# Designing a minibinder for a threonyl-tRNA synthetase editing domain

The binder covers a target surface made of an exposed strand edge, neighbouring aromatic and aliphatic side chains, and a loop offering backbone hydrogen bonds. The target is a threonyl-tRNA synthetase editing domain-containing protein from the TACK group.

Target sequence: MRILLIHAEKFWWKVTKPVRIPIRDEITSENSEGEFENVLVAFTCVEADDEENFEEKCMKAVESIIEVSSRIGVKSVIIYPYAHLSNKLGGLETTIKILRIITTILSEKGLKVKQSPFGYYKEFILHCKGHPLSESLRVI

Starting binder: QARPNREPMEVRGSDDPESDSEFWRAMAELVARAIGEPDVTVEEVAPGVFRIESENYEYELRAAR

Co-folded model of the target and the binder:
């Protein structure tokens, strides 16, 4: 699993069209577009190797996100599915499951969490902050 | 090794196959900053295809296909 963690002053997305795959998240008026300020964006790529110990992988992802959230002082997190971080992508069902588990655990731990829908192309605007902790990469 | 201070940056565009090289270059730069290794390199190896390399990381960032 690869996670690009970005501390954003502003982040906006809008779904443009579905990816041609058999399984996608449901689109609603609430998740087709989003706008956020002072947020931690987790660009998340689930990999094939994540399926075999997915519970441990999910916990390591949660711990990594919480670590960065605590260091930058931000409690709002966006889980953004982003398949471009790896050439060894996980299956569609495994990806949906892992992203949902990570989102659920982060919410249970008191973070304000929003997941961008899986299986769609999106337009986005990201205003990345410039402090030393504004960008990090986790390989889990 | 402390990471240097960086300029704030904006990334805007779409992640679909039709996005231009400017979007993919900006995403590649964010990945390079996130790796944070002093030897990290970013090279456009083909139009809209960016190779990111360090001692510990190697990836090509591109529009799908």
């Amino acid at each position: 699993m690869r996670i690009l963690l970005i501390h954003a002053e502003k982040f906006w997305w809008k779904v443009t069209k579905p990816v041609r795959i058999p399984i996608r998240d449901e689109i609603t008026s609430e998740n087709s577009e989003g706008e956020f300020e002072n947020v931690l964006v987790a660009f998340t790529c689930v990999e094939a190797d994540d399926e075999e110990n997915f519970e441990e992988k999910c916990m390591k992802a949660v711990e990594s996100i919480i670590e960065v959230s605590s260091r930058i002082g931000v409690k709002s997190v966006i889980i953004y599915p982003y398949a471009h971080l790896s050439n060894k992508l996980g299956g569609l069902e495994t990806t949906i499951k892992i992203l949902r588990i990570i989102t659920t655990i982060l919410s249970e731990k008191g973070l304000k969490v929003k997941q961008s829908p899986f299986g769609y192309y999106k337009e986005f605007i990201l205003h990345c902050k410039g402090h030393p902790l504004s960008e990090s990469l986790r390989v889990i | 090794q402390a990471r240097p201070n960086r300029e704030p940056m904006e990334v805007r565009g779409s992640d679909d196959p039709e996005s231009d090289s400017e979007f993919w270059r900006a995403m590649a730069e964010l990945v390079a900053r996130a790796i944070g290794e002093p030897d990290v390199t970013v090279e456009e190896v083909a139009p809209g295809v960016f190779r990111i390399e360090s001692e510990n990381y190697e990836y090509e960032l591109r529009a799908a296909r």

All structures and outcomes here are computed predictions, untested by experiment.

Initially, the binder's first strand pairs with target Phe124, Leu126 and Cys128, its helix covers nearby side chains, and its fourth strand meets the target's His84 loop. Each candidate makes substitutions in the running best, beginning with the starting binder. Only improvements are carried forward.

## p.Arg3Lys

Binder loop residue Arg3 grazes target Pro132 and Glu135. The predicted call on p.Arg3Lys: no real difference. Lysine rests against Pro132 and preserves the positive charge, which may explain the tolerance.

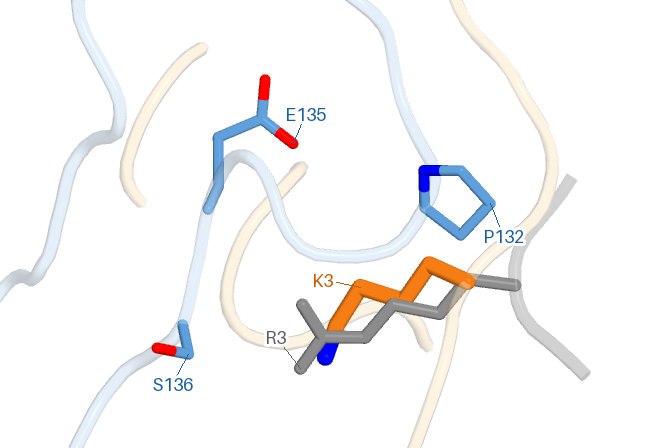
Binder p.Arg3Lys near target Pro132 and Glu135, with the old side chain gray, the new one orange and target residues blue. Here and below, any dashes link polar atoms that lie close in one sampled model; the text goes by what most predictions agree on, which may be fewer bonds.

## p.Asp15Ser

Binder loop residue Asp15 hydrogen-bonds to target Tyr80, His84 and Lys122. We look at p.Asp15Ser, and the prediction is reduced binding. Serine keeps only the Lys122 bonds, probably being too short to reach Tyr80.

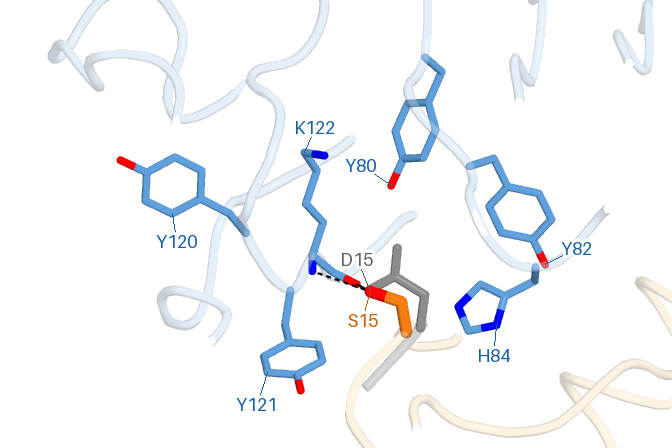
Binder p.Asp15Ser beside target Tyr80, His84 and Lys122.

## p.Gly13Arg + p.Arg62Gln

Binder strand residues Gly13 and Arg62 bond through their backbones to target Phe124 and His84, respectively. Modelling suggests that with both substitutions the binder roughly retains its affinity. Both bonds survive, plausibly because neither needs a particular side chain. Arg13 adds packing against Phe124, while binder Ser14 and Asp15 lose bonds to target Lys122.

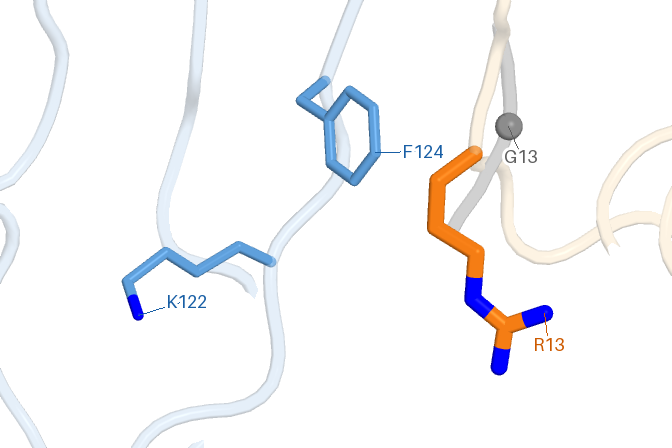
Binder p.Gly13Arg beside target Lys122 and Phe124.

## p.Asp15Ser + p.Met27Thr

Binder Asp15 bonds to target Tyr80, His84 and Lys122, while Met27, on the binder's helix, lies against target Tyr82 and Phe124. Predicted engagement by this variant wanes sharply. No reliable bound arrangement emerges. Since p.Asp15Ser alone costs less, threonine probably adds damage, perhaps by covering the aromatic rings less well than long, flexible methionine.

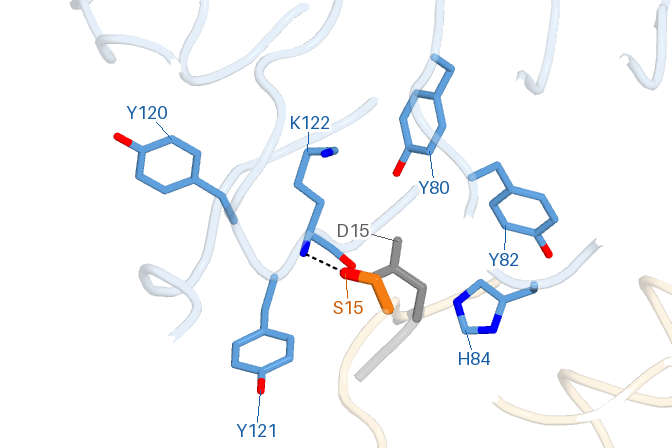
Binder p.Asp15Ser among target Tyr80, Tyr82, His84 and Lys122.

## p.Pro17Tyr + p.Leu30Tyr

Binder loop residue Pro17 touches target Tyr121, and helical Leu30 sits against target Ile6 and Cys128. Set against the running best, this variant is predicted to be a far weaker binder. Its placement is too uncertain to read contacts. A bulky ring may crowd position 30, or losing proline may loosen the loop.

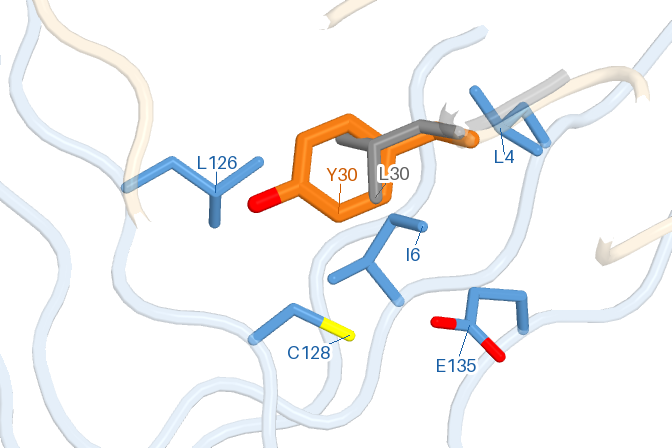
Binder p.Leu30Tyr beside target Leu4, Ile6 and Cys128.

## p.Arg6Gln + p.Ala64Val

In the binder's loops, Arg6 forms a backbone bond with target Gly130 and a salt bridge with Glu135, while Ala64 brushes target His84. The predicted call on the pair: about the same. Gln6 keeps the backbone bond without the bridge. Val64 meets target Ala83 and His84, possibly compensating.

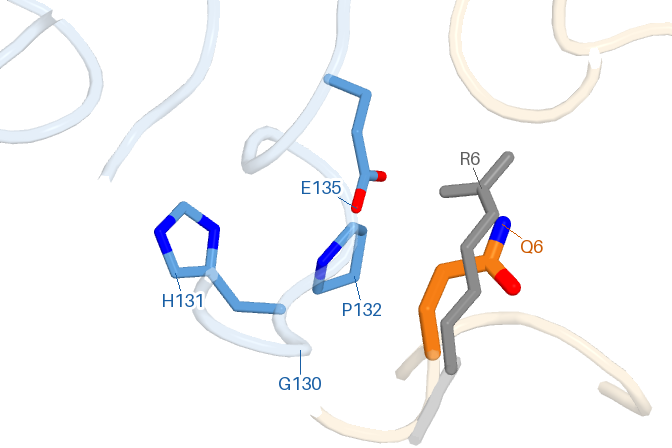
Binder p.Arg6Gln beside target Gly130 and Glu135.

## p.Arg62Phe

Arg62, on the binder's fourth strand, bonds through its backbone to target His84. We look at p.Arg62Phe, and the prediction is enhanced binding, making this the running best. Phe62 itself only skims His84, so its own contacts do not explain the gain. Shifts elsewhere may contribute: binder Arg3, Asp15 and Met27 gain contacts with target Pro132, Tyr121 and Phe43, respectively, although binder Tyr59 loses bonds to the His84 loop.

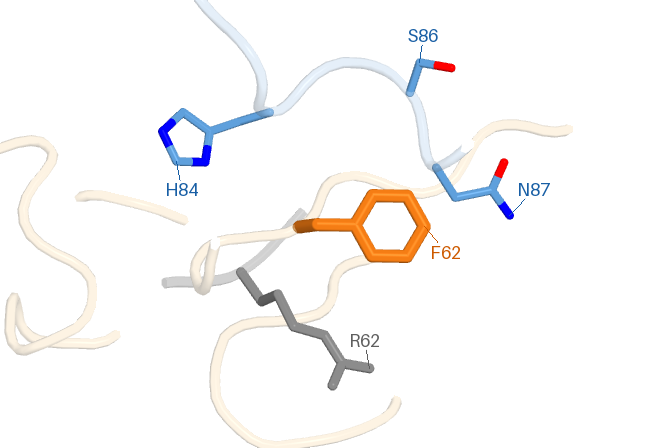
Binder p.Arg62Phe beside target His84, Ser86 and Asn87.

## p.Leu30His + p.Arg65Val

Binder Leu30 contacts target Ile6 and Cys128. The binder's terminal Arg65 touches target His84 and Leu89 and bonds to Ser86. Modelling suggests that with these substitutions the binder loses much affinity. His30 keeps its neighbours and bonds to target Glu135, but Val65 makes no lasting contact. Either a polar ring in a hydrophobic site or the released tail could be responsible.

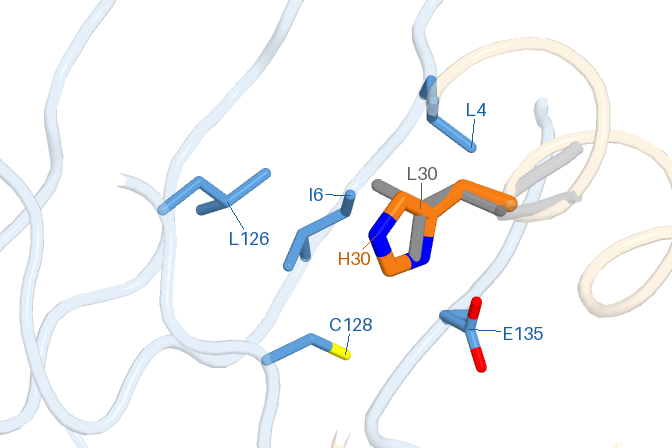
Binder p.Leu30His beside target Ile6, Cys128 and Glu135.

## p.Leu30Ile + p.Phe62Met

Binder Leu30 rests on target Ile6 and Cys128, and binder Phe62 lightly touches target His84. Predicted engagement by this variant wanes. Ile30 adds target Leu4 and Met62 regains the His84 bond, but binder Met27 leaves target Phe43 and binder Arg3 loses polar contacts. Altered branching at 30 or the missing ring at 62 may shift the fit.

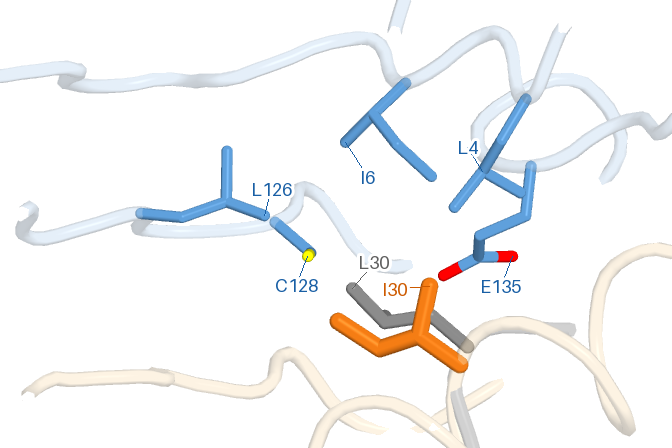
Binder p.Leu30Ile beside target Leu4, Ile6 and Cys128.

## p.Asn5Arg + p.Arg65Gln

Binder loop residue Asn5 grazes target Gly130 through Pro132, while binder Arg65 contacts target His84, Ser86 and Leu89. Set against the running best, this variant is a stronger predicted binder, and both substitutions are carried forward. Gln65 bonds to the backbones of target Ala83 and Ser86, and through its own backbone to His84. Arg5 has no persistent contact. An amide suited to the loop's backbone is the likelier explanation, although neither substitution is tested alone.

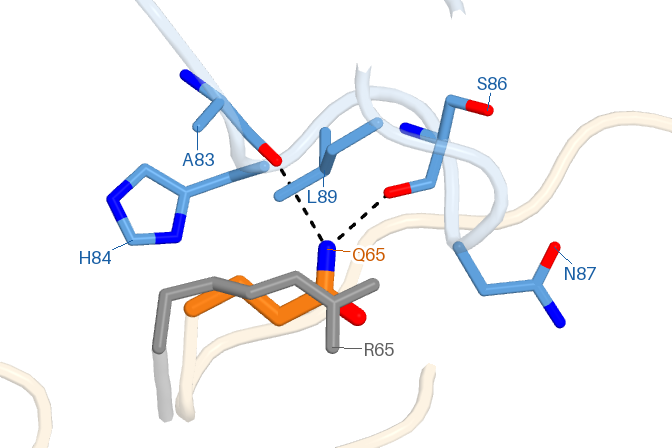
Binder p.Arg65Gln beside target Ala83, His84 and Ser86.

## p.Tyr59Phe

Tyr59, on the binder's fourth strand, now lies against target Leu137. The predicted call on p.Tyr59Phe: worse. Phenylalanine keeps that contact and adds target Arg2, while binder Gln65 loses its bond to target Ala83. The hydroxyl may matter indirectly, but the contacts do not show how.

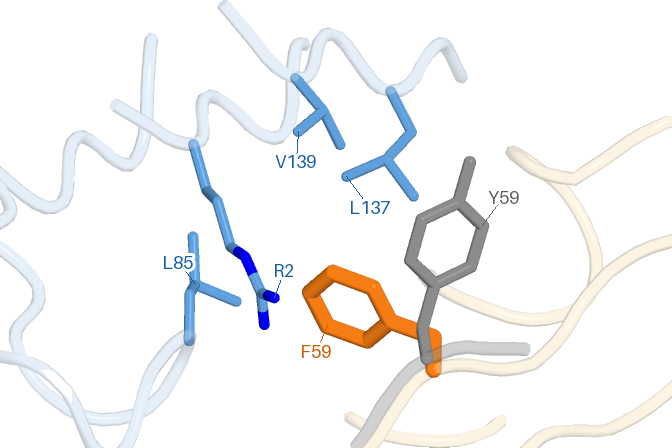
Binder p.Tyr59Phe beside target Arg2 and Leu137.

## p.Glu10Val + p.Tyr59Phe

Binder strand residue Glu10 touches target Ile125 and hydrogen-bonds to His127, while binder Tyr59 meets target Leu137. We look at the pair, and the prediction is reduced binding. Val10 retains only packing against His127, and Phe59 stays on Leu137. Because p.Tyr59Phe already hurts alone, valine's share is unclear.

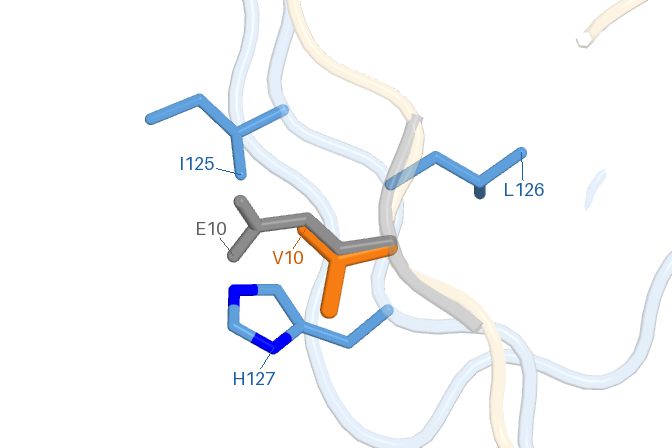
Binder p.Glu10Val beside target Ile125 and His127.

## p.Asp15Gln

Binder Asp15 now bonds to target Tyr80 and the Lys122 backbone. Modelling suggests that with p.Asp15Gln the binder loses affinity. Glutamine still bonds to Tyr80 and adds contacts with nearby target rings, but its side chain no longer bonds to Lys122. Aspartate's length or charge seems better suited.

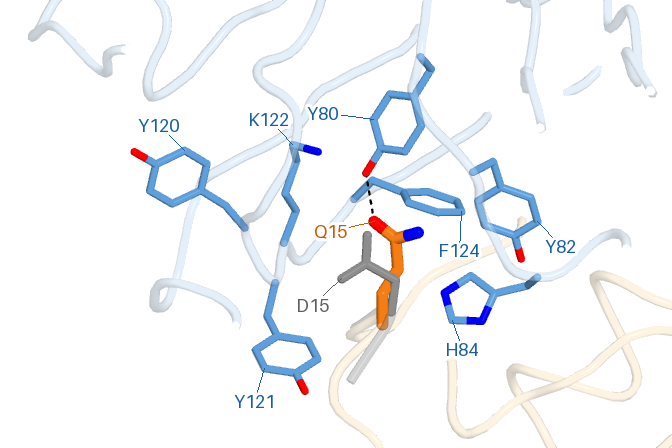
Binder p.Asp15Gln among target Tyr80, Tyr82, Lys122 and Phe124.

## p.Asp15Ser

Serine again replaces binder Asp15, which links target Tyr80 and Lys122, this time in the updated running best. Predicted engagement wanes. Serine holds Lys122 but loses Tyr80, the reverse of glutamine, suggesting that the side chain must satisfy both partners.

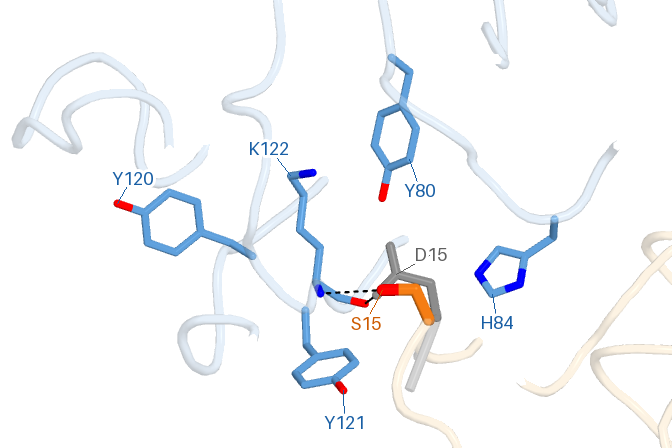
Binder p.Asp15Ser beside target Tyr80 and Lys122.

## p.Ala34Ser + p.Leu61Arg

Binder helix residue Ala34 nestles against target Glu135, Ser136 and Leu137, and binder strand residue Leu61 touches target His84. Set against the running best, this variant is a weaker predicted binder. Ser34 keeps its neighbours, but Arg61 merely brushes target Asn87, and binder Phe62 loses contacts with target His84 through Ser86. Loosening there is plausible, though serine may contribute.

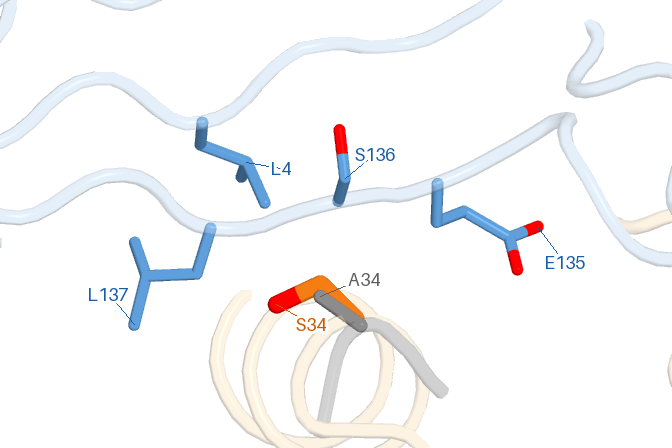
Binder p.Ala34Ser beside target Glu135, Ser136 and Leu137.

## p.Ala34Asp

Binder Ala34, with just a methyl side chain, sits against target Glu135 through Leu137. The predicted call on p.Ala34Asp: far worse. Aspartate gains a bond to the Leu137 backbone, but confining a negative charge beside Glu135 probably costs much more.

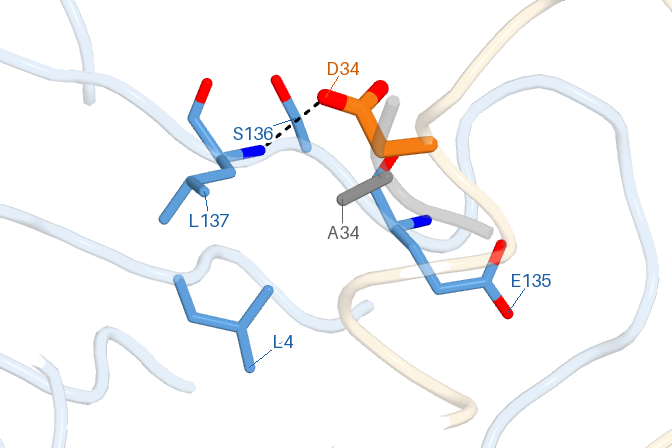
Binder p.Ala34Asp beside target Glu135, Ser136 and Leu137.

## The overall best and what the target wants

The best design carries p.Asn5Arg + p.Arg62Phe + p.Arg65Gln. It has a confidently modelled interface and is predicted to bind far better than the start.

Final sequence: QARPRREPMEVRGSDDPESDSEFWRAMAELVARAIGEPDVTVEEVAPGVFRIESENYEYELFAAQ

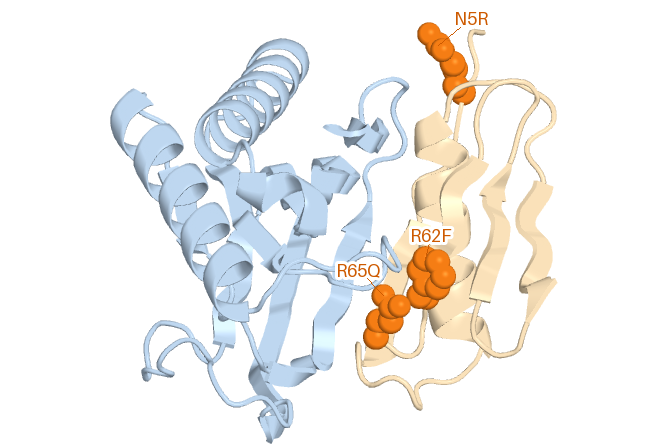
The final complex, with the target pale blue, the binder pale orange and side chains that differ from the start as orange spheres.

The predictions favor a binder whose Met9, Val11 and Gly13 pair with the target's strand edge, with aspartate at 15 linking target Tyr80 and Lys122. Along the binder's helix they favor small, uncharged Ala34 and, on evidence from paired substitutions, hydrophobic Met27 and Leu30. They also favor binder Tyr59 against target Leu137, with nonpolar Leu61, aromatic Phe62 and the Gln65 amide facing the target's His84 loop.

They argue against serine or glutamine at binder position 15, aspartate at 34 and removing the hydroxyl at 59. Less certainly, they disfavor threonine at 27, rings at 30 and arginine at 61.